Designing a nanobody against bacterial ribosome-binding factor A

Target sequence: MARIRIGRLESELTKIITRTISAKLRDKNLAFITIRNLELSNDMSYAKIFYTFIGKMNKKNVQTALEKSSGVFKSEIAKAKFMRKIPNLIFQFDDISEKTRSLDDIFEKIHAEQDKNENT

Starting nanobody sequence: QVQLVESGGGLVQAGGSLRLSCAASGSTSGINRMGWYRQAPGKERELVAAIILSVGRTYYADSVKGRFTISRDNAKNTVYLQMNSLKPEDTAVYYCAAQREYDPIGYWGQGTQVTVSS

Structure prediction before any mutation:
């Protein structure tokens, strides 16, 4: 099915982009970037790449660093040889840190209380 | 759950040096990014230095390049920040941060105070 194949391509693209950031890119703005989600267009001409970061970073500098790295990303995707045409990459910031931070605080408190109760 | 413990902060005169340590403990499997942020009173927390543990790649804020060096001891899950030629502008609480590569959740230490007197 076309939808199942697209999902597999999206997973492979996500892995390649994430590993490229860690292994090849030297821009400090990308040191703590996480790729959250990737959506490949139906004709595979474009990939929307949703990212977030921890800490306080200038969103424009992060966006620019990702866009300037597009050639490196495309080169790594081409080397994997699982797509005939390499999609254009569109990076979009997804600020889930505010939402997940609240949940993380709750989970950390629950875990700390459970640990102390077990020890006492 | 990952705990980060910073040490090595303190009071130092301008031009002096300090070495910060950050030891990671607990469920540290998969941690691939570690680094240092700092926050001065009334300012936002900013990246100082970072290291990608798997490849040893380092990053520095422009304001600290040539003065600060981040390094690691993978056998002990510990990173260090060697701070030389310290300036009063470096005065801040320094926080250790750690993150797994595919996980948006980051871990933070409690911070260590660095005060640089003129």

The site spans the target's helix around Thr18 to Ala23, the stretch from Leu25 to Thr34, and the loop from Ile54 to Met57. Numbering is sequential along each chain, not by an antibody scheme. All structures and binding effects here are computed, not measured. Each design is compared with the reference, the best design so far.

1. In the binder's CDR3, Asp103 grazes target Thr34 and Gly106 grazes target Ile54. Do D103H and G106V make the binder stick better? No, predicted binding is far worse, and no reliable pose emerges. Valine may crowd a spot that suits glycine, though histidine could also be responsible.

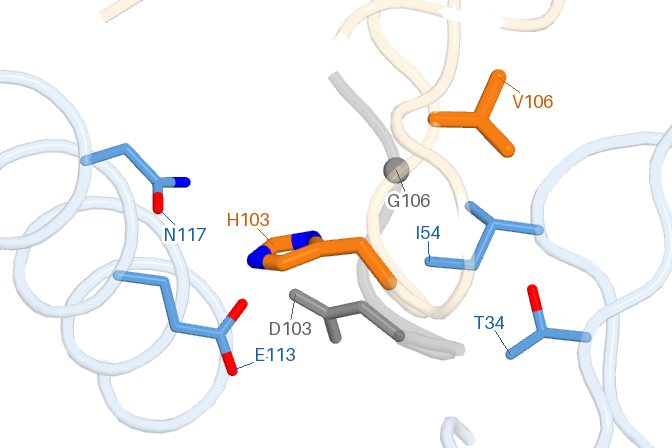
D103H and G106V with target Thr34 and Ile54; old side chains are gray, new ones orange and target residues blue. The close-ups each come from a single predicted structure, whose polar contacts are dashed; the discussion ignores those that don't recur across predictions.

2. CDR2 Ala50 lies against target Phe32, while CDR3 Glu101 touches target Thr18 and hydrogen-bonds to target Ser22. Is binding preserved in the A50W, E101D variant? No, it is predicted to fall sharply, with no dependable placement. Tryptophan may not fit beside the target's ring, and the shorter aspartate may miss the serine.

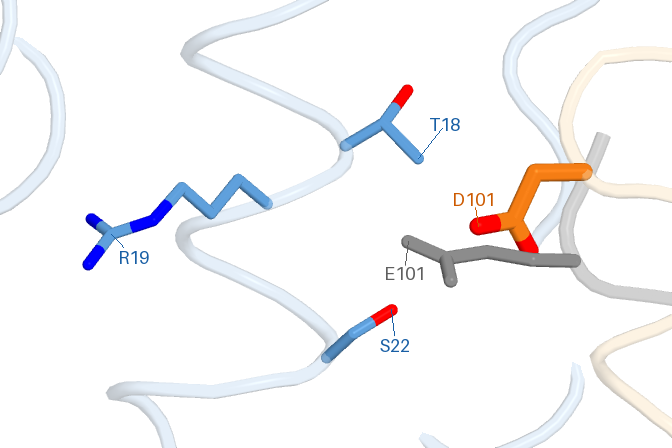
E101D with target Thr18, Arg19 and Ser22.

3. In CDR2, Arg57 contacts target Lys24 and Arg26 and hydrogen-bonds to the target's Ala23 backbone. Its neighbour Tyr59 covers target Arg26 to Lys28 and Ala31, and bonds to the target's Leu25 backbone. If the binder carried R57F and Y59F, would binding get stronger? Yes, it is predicted to strengthen, and this becomes the reference. Both hydrogen bonds go, but Phe57 rests on target Ala23 and Arg26, and Phe59 on target Arg26 to Lys28. Framework Trp108 also reaches target Ile54. Ring packing and relief of the repulsion between two arginines plausibly outweigh the lost bonds.

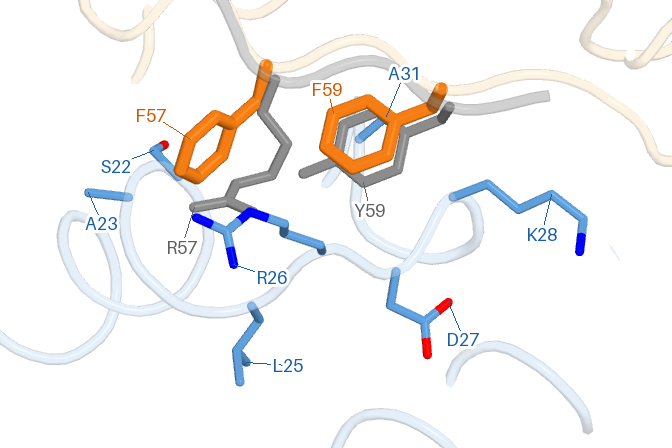
R57F and Y59F with target Ala23 and Leu25 to Lys28.

4. CDR1 Met34 only brushes target Phe32, and CDR3 Ile105 has no lasting target contact. Is complex formation favoured or disfavoured by M34R and I105T? Favoured, in the prediction, so both changes join Phe57 and Phe59 in the reference. Arg34 still only brushes the target and Thr105 makes no regular contact, which leaves the gain unexplained.

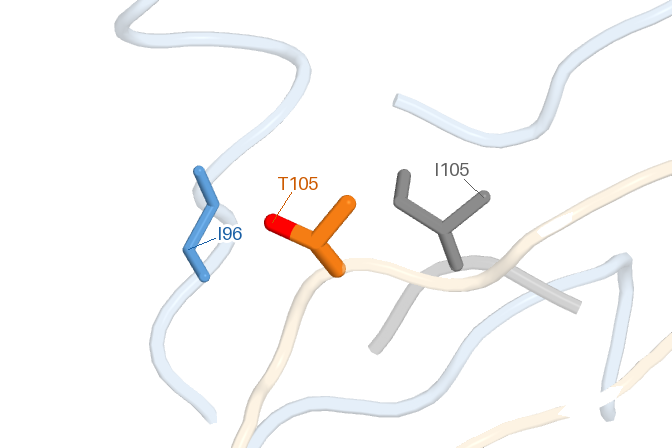
I105T with target Ile96.

5. CDR1 Gly35 sits just within reach of target Phe32, and CDR3 Tyr102 leans on target Thr18. Do G35Y and Y102F improve the binder's grip? No, predicted binding is much worse, and the binder finds no convincing pose. Adding a ring where there was no side chain seems more disruptive than removing a hydroxyl, but the effects are not separated.

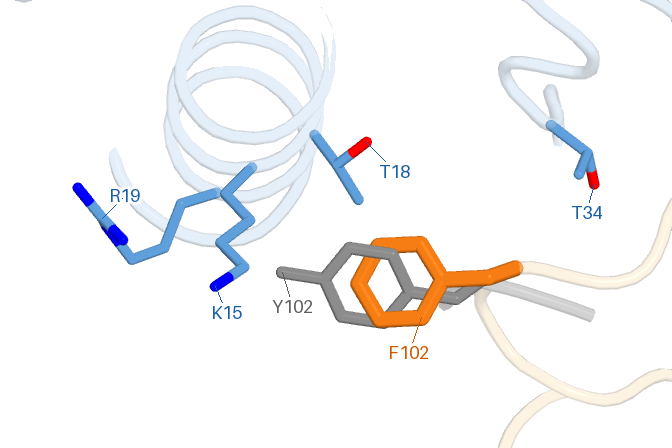
Y102F with target Lys15, Thr18 and Arg19.

6. With binder Gly35 again near target Phe32 and binder Tyr102 on target Thr18, does binding survive G35I and Y102W? No, it is expected to drop steeply, again without a reliable pose. Two different replacements for glycine now accompany the same result, suggesting little room there, although the larger ring at 102 may contribute.

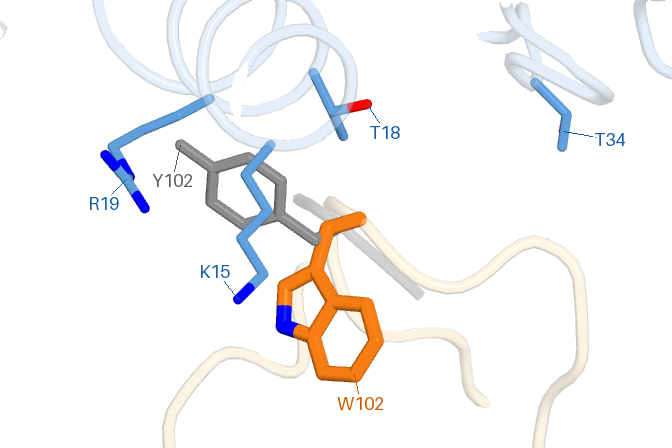
Y102W with target Lys15, Thr18 and Arg19.

7. Binder Arg34 skims target Phe32, and binder Glu101 contacts target Thr18 and bonds to target Ser22. Would R34S and E101I strengthen binding? No, predicted binding stays about the same, and the reference stands. Ser34 remains peripheral, while Ile101 keeps the threonine contact but loses the bond. Binder Arg33 gains hydrogen bonds to target Ser22 and the target's Ala31 backbone, perhaps compensating, and binder Pro104 leaves target Ile96. Neither Arg34 nor Glu101 appears indispensable.

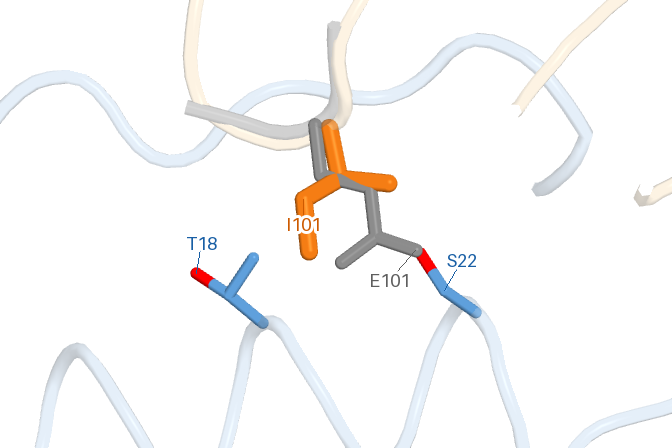
E101I with target Thr18 and Ser22.

8. CDR1 Asn32 lightly touches target Ser22, and binder Phe57 covers target Ala23 and Arg26. Do N32R and F57L favour or disfavour the complex? They strongly disfavour it in the model. Arg32 finds no stable partner, Leu57 keeps only target Arg26, and binder Val55 also loses target Ala23. Leucine probably covers this patch less fully than a flat ring.

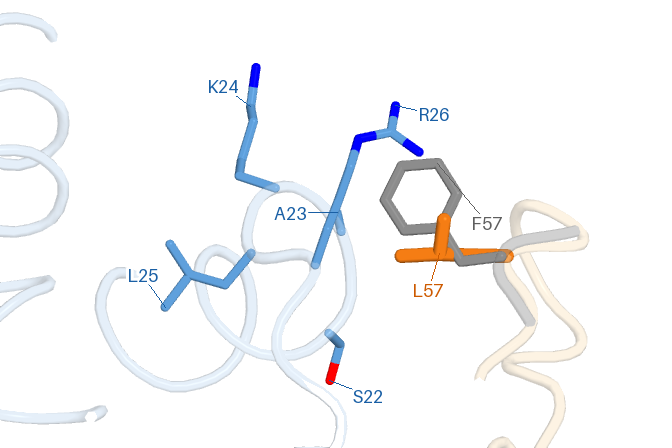
F57L with target Ala23 and Arg26.

9. CDR1 Arg33 lies on target Phe32 and hydrogen-bonds to the target's Ile33 backbone. Binder Phe59 spans target Arg26 to Lys28 and Ala31. Do R33L and F59Y help the binder stick? No, predicted binding is far worse, with no trustworthy pose. The starting design docked with Tyr59, so suspicion falls mainly on leucine, whose side chain cannot make arginine's hydrogen bond.

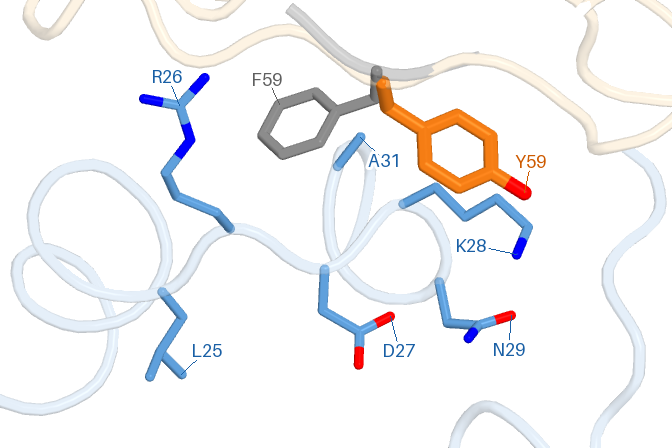
F59Y, with the designs superimposed, beside target Arg26 to Lys28 and Ala31.

10. Binder Arg33 and CDR3 Gln99 both contact target Phe32. The arginine bonds to the target's Ile33 backbone, while the glutamine bonds to target Thr34 and touches target Ile54. Is binding preserved with R33V and Q99W? No, it is predicted to be greatly reduced, and placement is uncertain. The pair probably removes two polar anchors and adds too much bulk at 99.

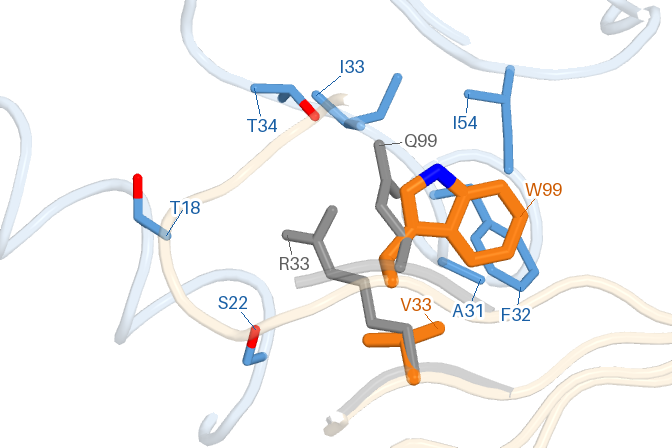
R33V and Q99W, with the designs superimposed, beside target Phe32, Ile33, Thr34 and Ile54.

11. Binder Tyr102 rests on target Thr18, and binder Asp103 barely reaches target Thr34. If the binder carried Y102D and D103R, would it bind more tightly? No, it is predicted to weaken. Asp102 gives up the helix contact and merely grazes target Thr34. Arg103 makes a backbone hydrogen bond with that threonine, and binder Arg33 bonds to target Ser22, but these apparently cannot replace the ring's packing.

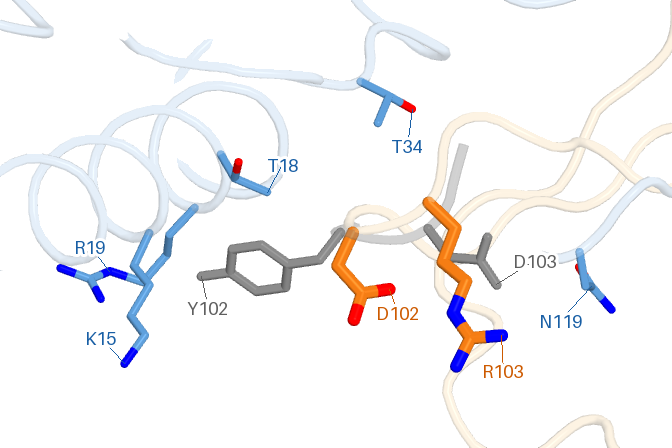
Y102D and D103R with target Thr18 and Thr34.

12. Binder Ala50 meets target Phe32, and binder Phe57 meets target Ala23 and Arg26. Is the complex favoured or disfavoured by A50N and F57Y? Heavily disfavoured, by prediction. Yet Asn50 touches target Ala31 as well as Phe32, and Tyr57 keeps its packing and bonds to the target's Ala23 backbone. Burying a larger, polar amide against the target's ring may cost more than these contacts return.

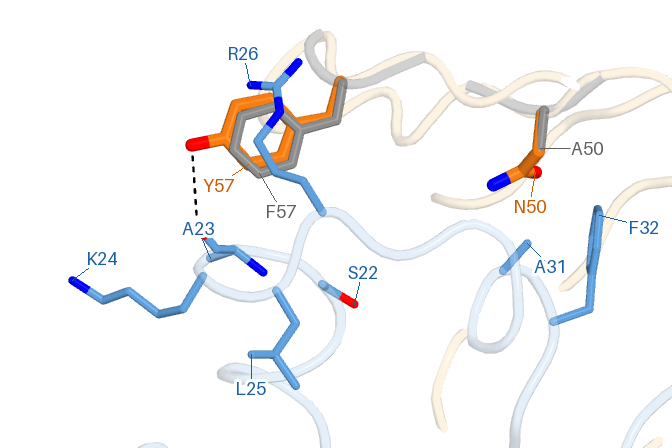
A50N and F57Y with target Ala23, Arg26, Ala31 and Phe32.

13. Binder Phe57 and Phe59 share target Arg26, with the first also on target Ala23 and the second on target Asp27, Lys28 and Ala31. Do F57E and F59W make the binder hold on better? No, predicted binding is much poorer, and no clear pose results. Glutamate complements the nearby positive charge but sacrifices a ring, and tryptophan may be too large.

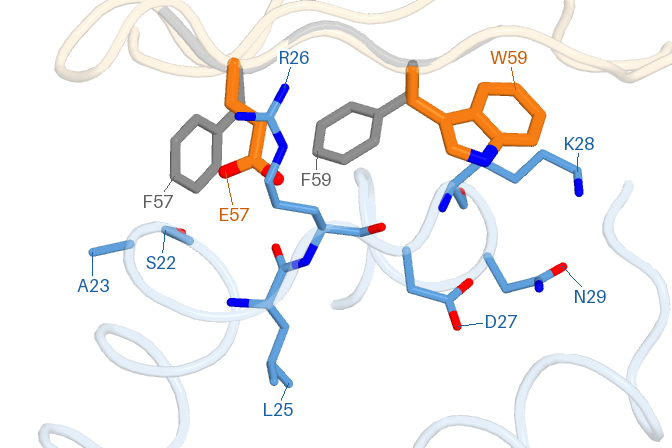
F57E and F59W, with the designs superimposed, beside target Ala23 and Arg26 to Lys28.

14. Binder Gly35 borders target Phe32, and binder Phe57 lies across target Ala23 and Arg26. Is binding retained with G35A and F57L? No, it is expected to fall a long way, with no dependable pose. Leu57 still allowed docking in design 8, hinting that even a methyl group at 35 is too much.

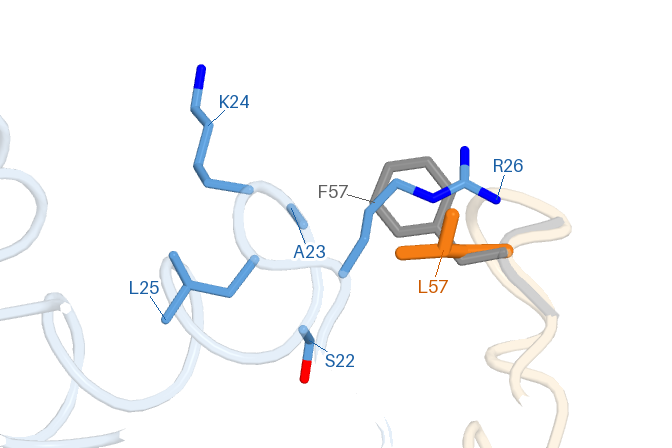
F57L, with the designs superimposed, beside target Ala23 and Arg26.

15. CDR2 Ile52 presses on target Ser22, while CDR3 Thr105 has no persistent target contact. Would I52T and T105I give stronger binding? No, it is predicted to weaken greatly. The binder adopts a different pose, with Thr52 against target Phe32 and Ile105 still lacking a regular partner. Ile52 may help set the orientation, although this design also undoes part of the pair from design 4.

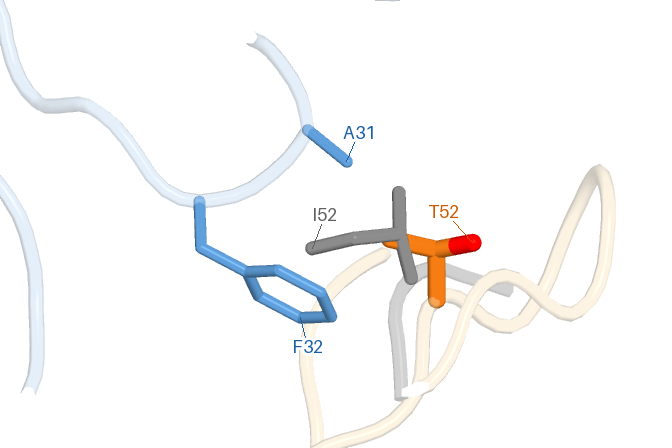
I52T, with the designs superimposed, beside target Ala31 and Phe32.

16. Binder Asn32 brushes target Ser22, and binder Phe57 contacts target Ala23 and Arg26. Do N32R and F57Y favour or disfavour complex formation? They are predicted to disfavour it. Arg32 again lacks a stable partner, and binder Pro104 loses target Ile96. Tyr57 bonds to the target's Ala23 backbone but packs only against target Arg26. Design 8 also carries N32R and fares worse, suggesting that a ring suits 57 better than leucine.

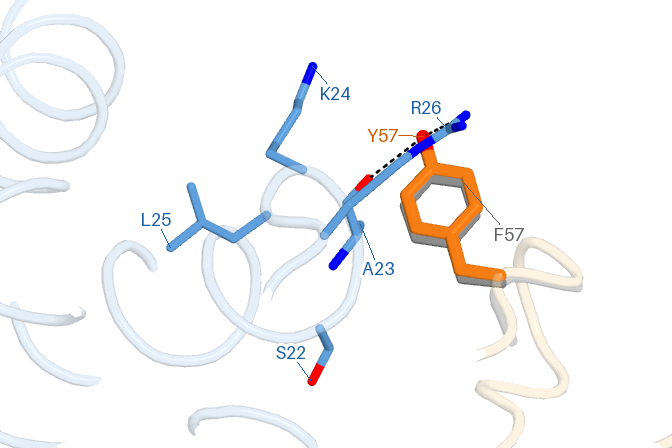
F57Y with target Ala23 and Arg26.

The best design overall is number 4, carrying M34R, R57F, Y59F and I105T. Its predicted binding is far better than the starting design's, and its modelled interface is moderately confident.

Final sequence: QVQLVESGGGLVQAGGSLRLSCAASGSTSGINRRGWYRQAPGKERELVAAIILSVGFTFYADSVKGRFTISRDNAKNTVYLQMNSLKPEDTAVYYCAAQREYDPTGYWGQGTQVTVSS

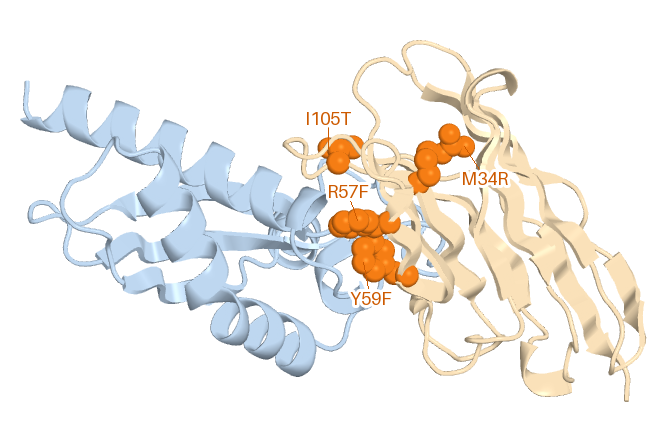
The final complex, with the target pale blue, the binder pale orange and side chains that differ from the start as orange spheres.

The predictions favour a close fit around target Phe32, supplied by binder Arg33, Tyr37, Leu47, Ala50, Ala97 and Gln99. Arg33, Tyr37 and Gln99 also hydrogen-bond to target Ile33, Ile54 and Thr34, respectively. Along the target's Ala23 to Ala31 stretch, the preferred binder residues are phenylalanines at 57 and 59, with Asp62 forming a salt bridge to target Lys28. Binder Ile52 and Tyr102 provide nonpolar and aromatic packing on the target helix, while Pro104 and Trp108 cover target Thr34 and Ile54. Binder positions 34 and 101 seem more tolerant, and Thr105 is kept without a clear contact role.

Because every change came in a pair, individual preferences remain inferences. The predictions favour keeping glycine at binder position 35 and alanine at 50, and avoiding nonpolar replacements for Arg33, a positive charge at 57, or the loss of that position's ring. Extra hydrogen bonds alone do not reliably improve predicted binding.